# Side-chain swaps in a minibinder against TonB

Target, the energy transducer TonB from an unclassified Roseomonas (possibly a single domain): SSLTGGAPGEVPALAAGAGTALGAVVPARPSSGVSNPSPEYPQASRIRGEQGRVTLLVQVDAGGRVLDLSVLGSSGHAALDDSAARTVRRWRFEPATQDGRPVFSTVTVGITFRLEQDGFAPRR

Starting binder, 89 residues: SEEEWERRQDRVVERAFEKLWRNLERAYSRAPKDEEVQRLFRELEERMKRLIRLLQREPLGEPSEEARAGLEEFERRFLEFMRLVRRLA

In silico complex, binder last:
């Protein structure tokens, strides 16, 4: 659709931002109201000293469930990537809403695996 | 070789967008024909191609600021496309 010509507002278009045609869109995000566990650090990876960050492209349906996901940015280690993907696939999300209605959307999720003091790298 | 490409994640990036694209194609095929829907769909395709090339050239792990901005804009346009399809349905 054409973007209505209203000036964008800081809050989703209380006045002019609604005119961006996207003023009522709230992006999807991981739900805080349920258990979304952090991925386990694979023991073999811990022993081998493997670290890195996995970026996942997650497709979230209107019910807040993961419809599909893919590794968008690998940590460089398959075991870390697999752990992140398996875990995030079970997560629940607050779905994106558009005009107050939940809709299918995409979101990126980053998981960091770092071996510093306790050998566990919680995600952001 | 293809194995080298897979080790450098080129195929992972391509597969990530192929899955998303198939979902978008299904939504598009079910939508009423509409000129704006078609234009947005083509725009999403062009943005996807650009993102794939950008991400394939980047270091592993964290997307660059350019890639992140492109992903954010792709997501906004994707939501605009889905809103229009929903309106016309």
């Amino acid at each position: 659709s054409s973007l209505t010509g209203g000036a964008p507002g800081e809050v989703p278009a209380l006045a002019a931002g609604a005119g961006t045609a996207l003023g009522a869109v709230v992006p999807a995000r991981p739900s805080s109201g349920v258990s979304n566990p952090s991925p386990e650090y694979p023991q073999a990876s811990r022993i081998r000293g493997e670290q890195g960050r996995v970026t996942l492209l997650v497709q979230v349906d209107a019910g807040g469930r993961v419809l599909d996901l893919s590794v968008l940015g690998s940590s460089g280690h398959a075991a870390l990537d697999d752990s992140a993907a398996r875990t995030v696939r079970r997560w629940r999300f607050e779905p994106a809403t558009q005009d107050g209605r939940p809709v299918f959307s995409t979101v990126t999720v980053g998981i960091t695996f770092r071996l510093e003091q306790d050998g566990f790298a919680p995600r952001r | 070789s293809e194995e080298e490409w897979e080790r450098r994640q080129d195929r992972v990036v391509e597969r990530a967008f192929e899955k998303l694209w198939r979902n978008l194609e299904r939504a598009y095929s079910r939508a009423p024909k509409d000129e704006e829907v078609q234009r947005l769909f083509r725009e999403l395709e062009e943005r996807m191609k650009r993102l794939i090339r950008l991400l394939q050239r980047e270091p592993l792990g964290e997307p660059s600021e350019e890639a992140r901005a492109g992903l954010e804009e792709f997501e906004r346009r994707f939501l605009e496309f889905m809103r229009l399809v929903r309106r016309l349905a």

The site lay on the target's strands and neighboring loops. It offered hydrophobic side chains (V71, L72, F104), polar ones (T55, Q59, T106) and charges (R53, D68, D99), which the binder met mainly with helices 1 and 4 and the loop before helix 4.

All structures and binding effects here were computed, and none was tested experimentally. Each mutant was compared with the baseline, meaning the best design up to that point.

## F17L/E75R

Binding with F17L/E75R was predicted to worsen. Binder F17 in helix 1 had rested on target L72, and E75 in helix 4 had hydrogen-bonded to target T106. The mutant had no reliable pose, so neither new contacts nor individual blame could be assigned.

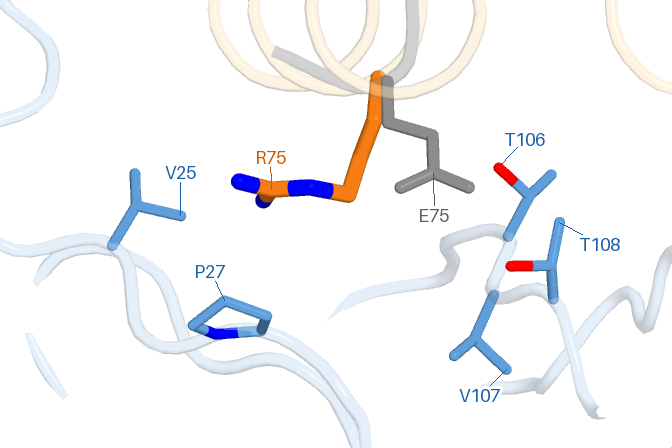
E75R overlaid on the earlier pose near target T106, V107 and T108, with the old side chain gray, the new one orange and target residues blue. Only one of the repeated predictions is pictured each time, with dashes for its possible hydrogen bonds; the discussion ignores those that don't recur across predictions.

## P63F/L71A

Edited by P63F/L71A, the binder was expected to bind less strongly. Its loop residue P63 had touched target T55, and L71 in helix 4 had covered target L72 and T108. Losing proline's rigidity or leucine's bulk could have hurt, but this mutant also lacked a dependable pose.

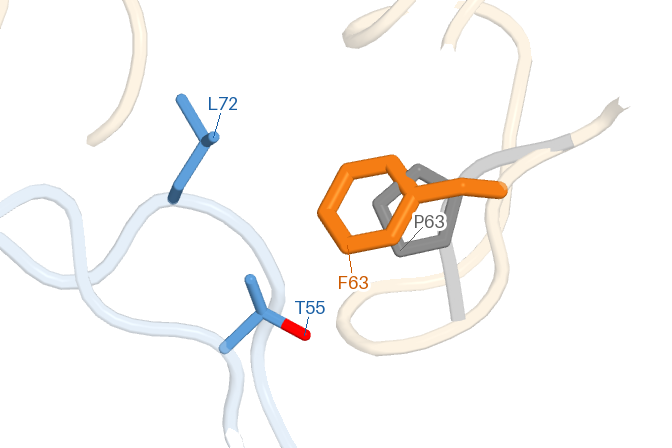
P63F overlaid on the earlier pose near target T55 and L72.

## N23L/L55V

Given N23L/L55V, the model expected improved binding. Position 23 in helix 1 traded a hydrogen bond to target Q59 for packing against target L67 and F104, which suit a greasy side chain. In helix 3, the smaller V55 still reached target L72. The pose also shifted, and this comparison could not separate the swaps. Both entered the baseline.

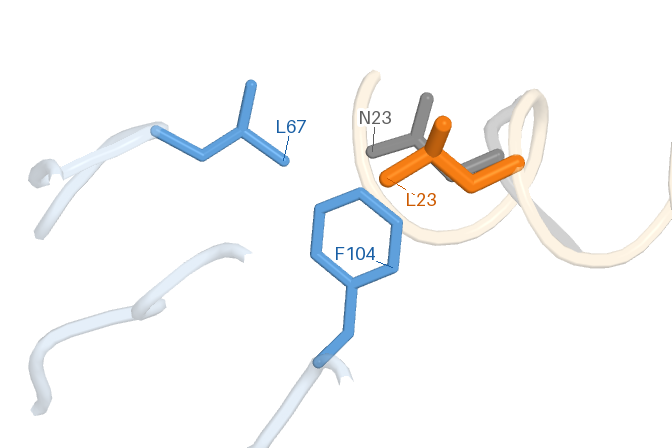
N23L near target L67 and F104, with the old binder overlaid on the new pose.

## V12Y

Following V12Y, the modeled complex was more stable. In the baseline, V12 of helix 1 had no consistent target contact. Tyrosine packed against target V71 and S74 and hydrogen-bonded to D81, so its reach and hydroxyl probably helped. The pose moved too, letting binder Q9 bond to the target backbone while F17 and L71 left target L57. Y12 was kept.

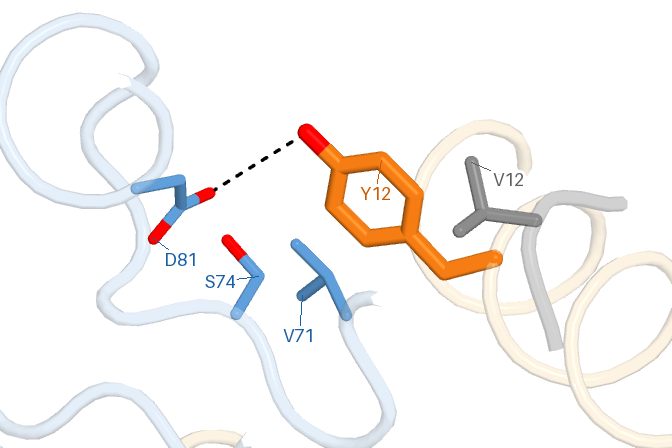
V12Y near target V71, S74 and D81, with the old binder overlaid on the new pose.

## L23N

Swapping in L23N left a weaker predicted binder. Asparagine regained its hydrogen bond to target Q59 but gave up leucine's contact with F104, and the pose shifted. This reversal isolated position 23 and suggested that hydrophobic packing was worth more there than the polar bond. L23 stayed.

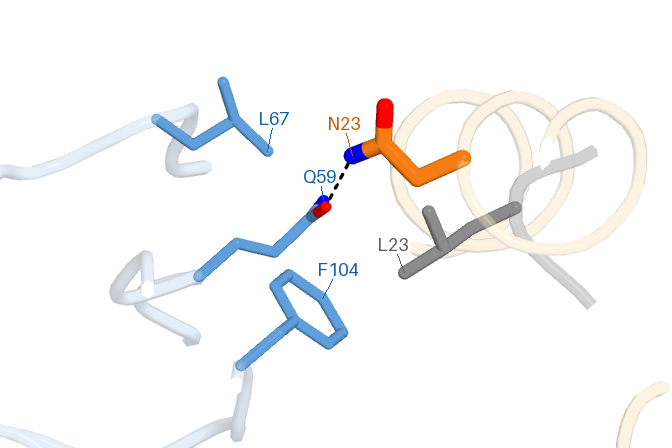
L23N near target Q59, L67 and F104.

## P32M

Predicted binding with P32M improved greatly. Neither residue at this helix 2 position made a steady target contact, so the effect was presumably indirect, perhaps because removing proline let the helices settle differently. In the shifted pose, binder V13 and M48 met target L72 and binder L24 met F104, while Q9 lost its backbone bonds. M32 joined the baseline.

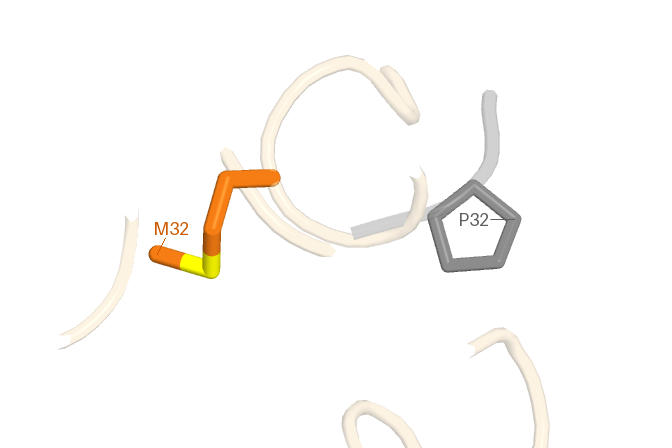
P32M with the old binder overlaid on the new pose and no target residue near enough to draw.

## F17T

With F17T, the binder was expected to bind about as strongly. The helix 1 phenylalanine had leaned on target L57, whereas the small, polar threonine made no lasting contact. That ring appeared dispensable in this pose, but with no gain, the baseline stood.

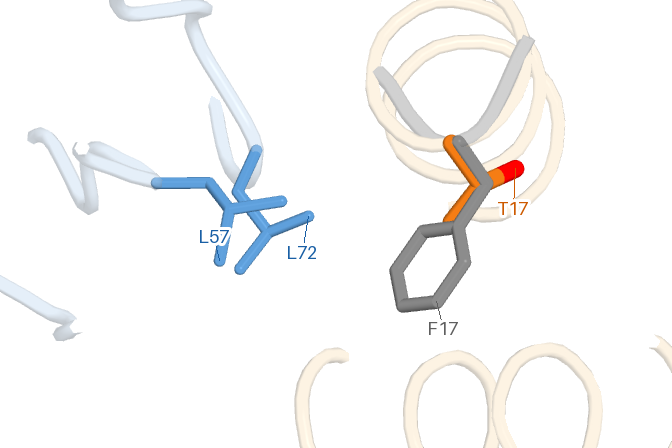
F17T near target L57 and L72.

## G61S

Given G61S, the model expected essentially unaltered binding. This loop position kept its hydrogen bond to target R53, made through the binder's backbone and so needing no particular side chain. Neighboring L60 moved its packing from target R114 to Q51. The swap was not retained.

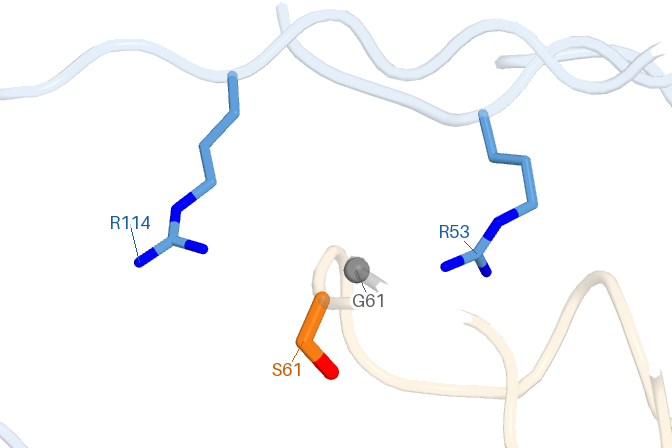
G61S near target R53 and R114.

## P59W/F78Q

Following P59W/F78Q, the modeled complex was about equally stable. In the loop, tryptophan kept the backbone bond to target R53 and added packing on Q51, G52, R53 and T112, though binder E58 and L60 lost contacts. In helix 4, glutamine gave up the ring's contacts with target F104 and S105 but bonded to the T106 backbone. Gains and losses may have canceled, and neither swap was kept.

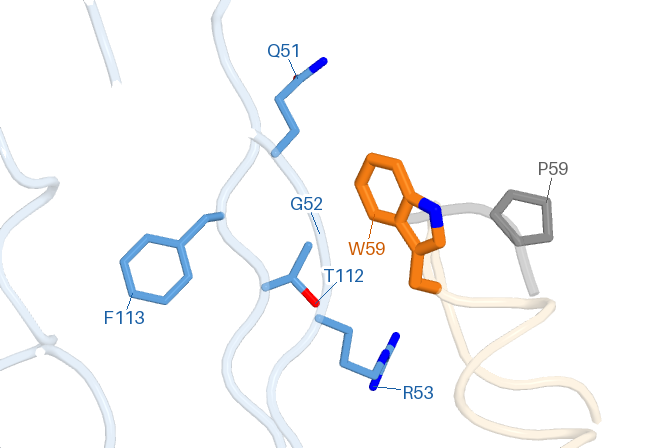
P59W near target Q51, G52, R53 and T112, with the old binder overlaid on the new pose.

## G61Q

Swapping in G61Q left predicted binding near the baseline. Glutamine only grazed target R114, and the loop lost both this position's backbone bond to R53 and L60's packing on R114. The bond that serine had preserved thus seemed expendable. G61 remained.

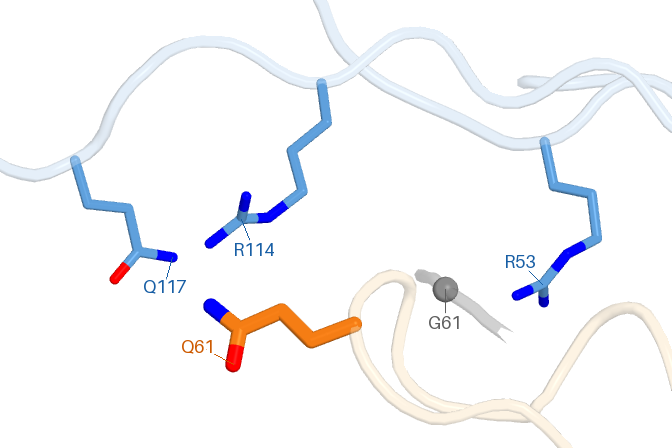
G61Q near target R53, R114 and Q117.

## L79I

Predicted binding with L79I held. Both helix 4 side chains sat against target V25 and A96. Isoleucine lost a backbone hydrogen bond with target Q98 but packed on Q98 and S105. The patch apparently accepted either hydrophobic shape, and L79 stayed.

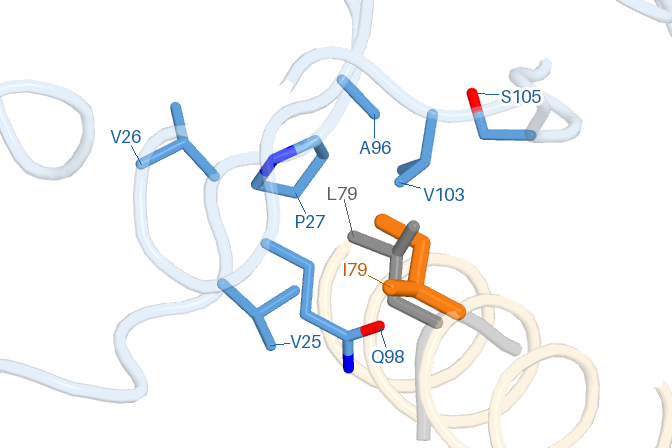
L79I near target V25, A96, Q98 and S105.

## L60N/R83Y

Edited by L60N/R83Y, the binder was expected to bind just about as strongly. Asparagine kept the loop's backbone bond to target R114 but shed leucine's packing on G52, R53, T112 and R114. In helix 4, R83 had only brushed target Q98 and D99, while tyrosine lay against V11 and Q98. The pose shifted, and one swap may have offset the other. Neither was adopted.

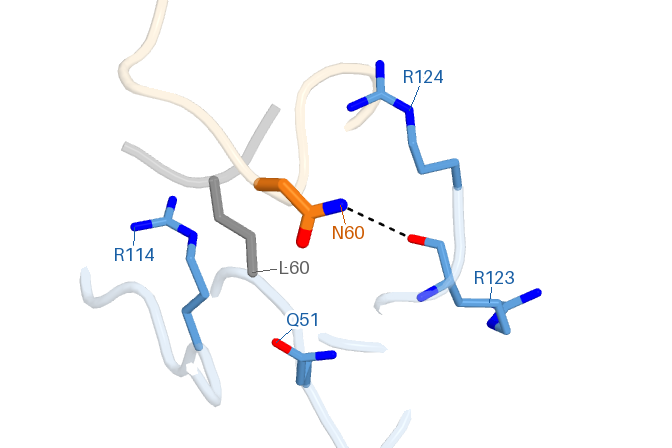
L60N near target Q51 and R114, with the old binder overlaid on the new pose.

## K19H

Given K19H, the model expected little change in binding. The helix 1 lysine had formed a salt bridge with target D68 and bonded to the L69 backbone, but sat near positively charged R89. Histidine hydrogen-bonded to and packed against D68. Relief from repulsion may have balanced the lost bridge, and K19 stayed.

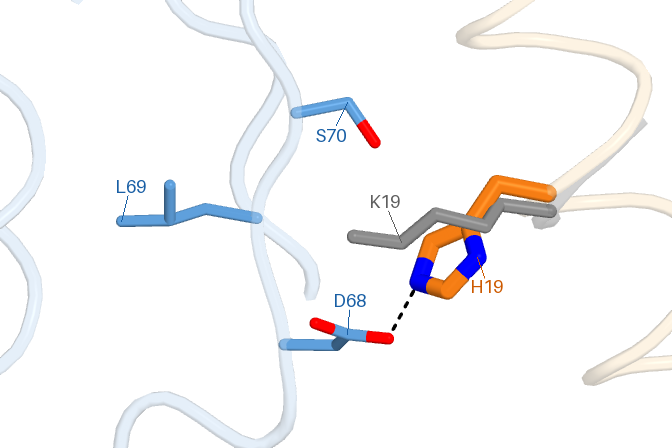
K19H near target D68, L69 and S70.

## E72D

Following E72D, the modeled complex was similarly stable. Neither acid at this helix 4 position engaged the target consistently, so shortening the side chain while keeping its charge probably had little to disturb. The baseline was unchanged.

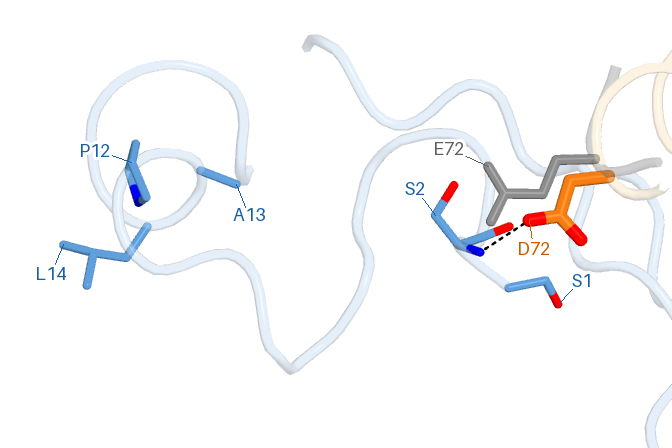
E72D near target P12, A13 and L14.

## K19R/E80D

Swapping in K19R/E80D gave predicted binding much like the baseline's. Arginine preserved the salt bridge to target D68 and packed against it, without lysine's bond to L69. In helix 4, the shorter D80 lost glutamate's contact with target L22. Both swaps conserved charge, and neither was carried forward.

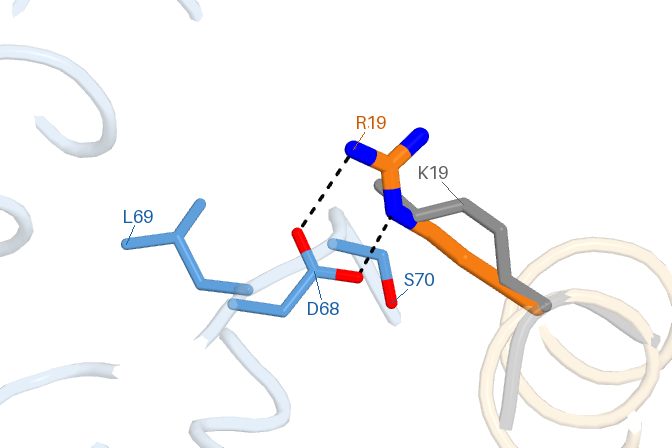
K19R near target D68, L69 and S70, with the old binder overlaid on the new pose.

## Q56L

Predicted binding with Q56L held. The helix 3 glutamine had hydrogen-bonded to target T55 and the backbones of R53 and S74, and packed on R53 and G73. Leucine kept only the G73 contact. The contacts did not explain why that loss cost so little, and Q56 stayed.

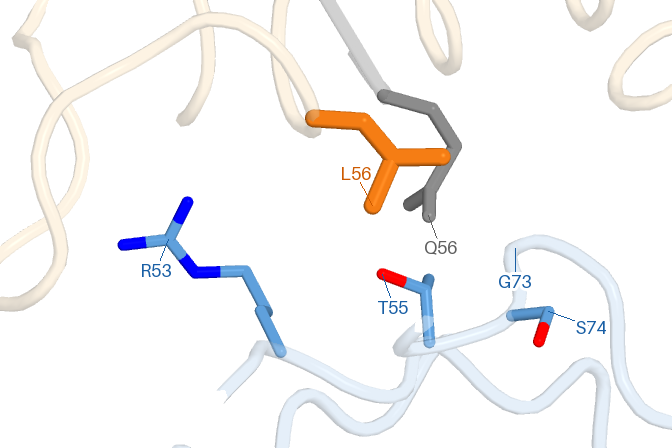
Q56L near target R53, T55, G73 and S74.

## The final design

The best design carried V12Y/N23L/P32M/L55V and was predicted, with a confidently modeled interface, to bind far better than the start.

Final sequence: SEEEWERRQDRYVERAFEKLWRLLERAYSRAMKDEEVQRLFRELEERMKRLIRLVQREPLGEPSEEARAGLEEFERRFLEFMRLVRRLA

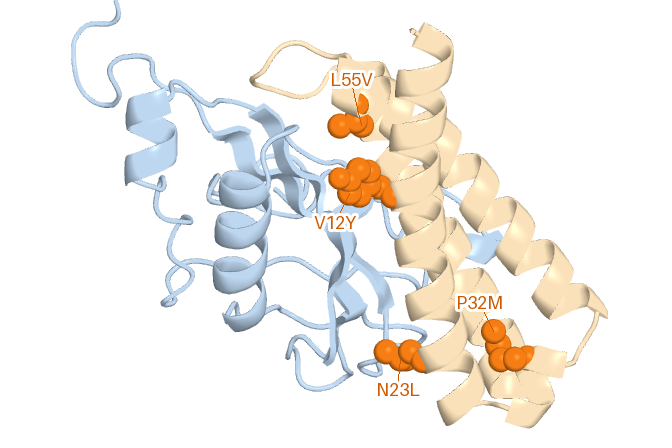
The final complex, with the target pale blue, the binder pale orange and side chains that differ from the start as orange spheres.

## What this target wants from a binder

The predictions favored hydrophobic coverage of two target patches. Binder L23, L24, F78 and M82 gathered around target F104, while binder V13, M48 and I52 covered target L72, with Y12 nearby on V71 and S74. The best-supported choices were leucine over asparagine at binder position 23, tyrosine over valine at 12, and methionine over proline at 32, away from the interface. V55 was never tested alone.

Elsewhere the predictions were permissive. Binder position 19 accepted each tested side chain able to bond with target D68, and 79 accepted leucine or isoleucine against target V25 and A96. Binder residues 55 to 61 made many polar contacts around target R53, yet swaps at 56, 59, 60 and 61, some of them paired, brought no clear change.

The predictions argued against restoring N23 or P32, and against the pairs F17L/E75R and P63F/L71A, which were tried only on the starting design. Overall, they favored well-placed packing and a suitable helical scaffold over simply adding hydrogen bonds.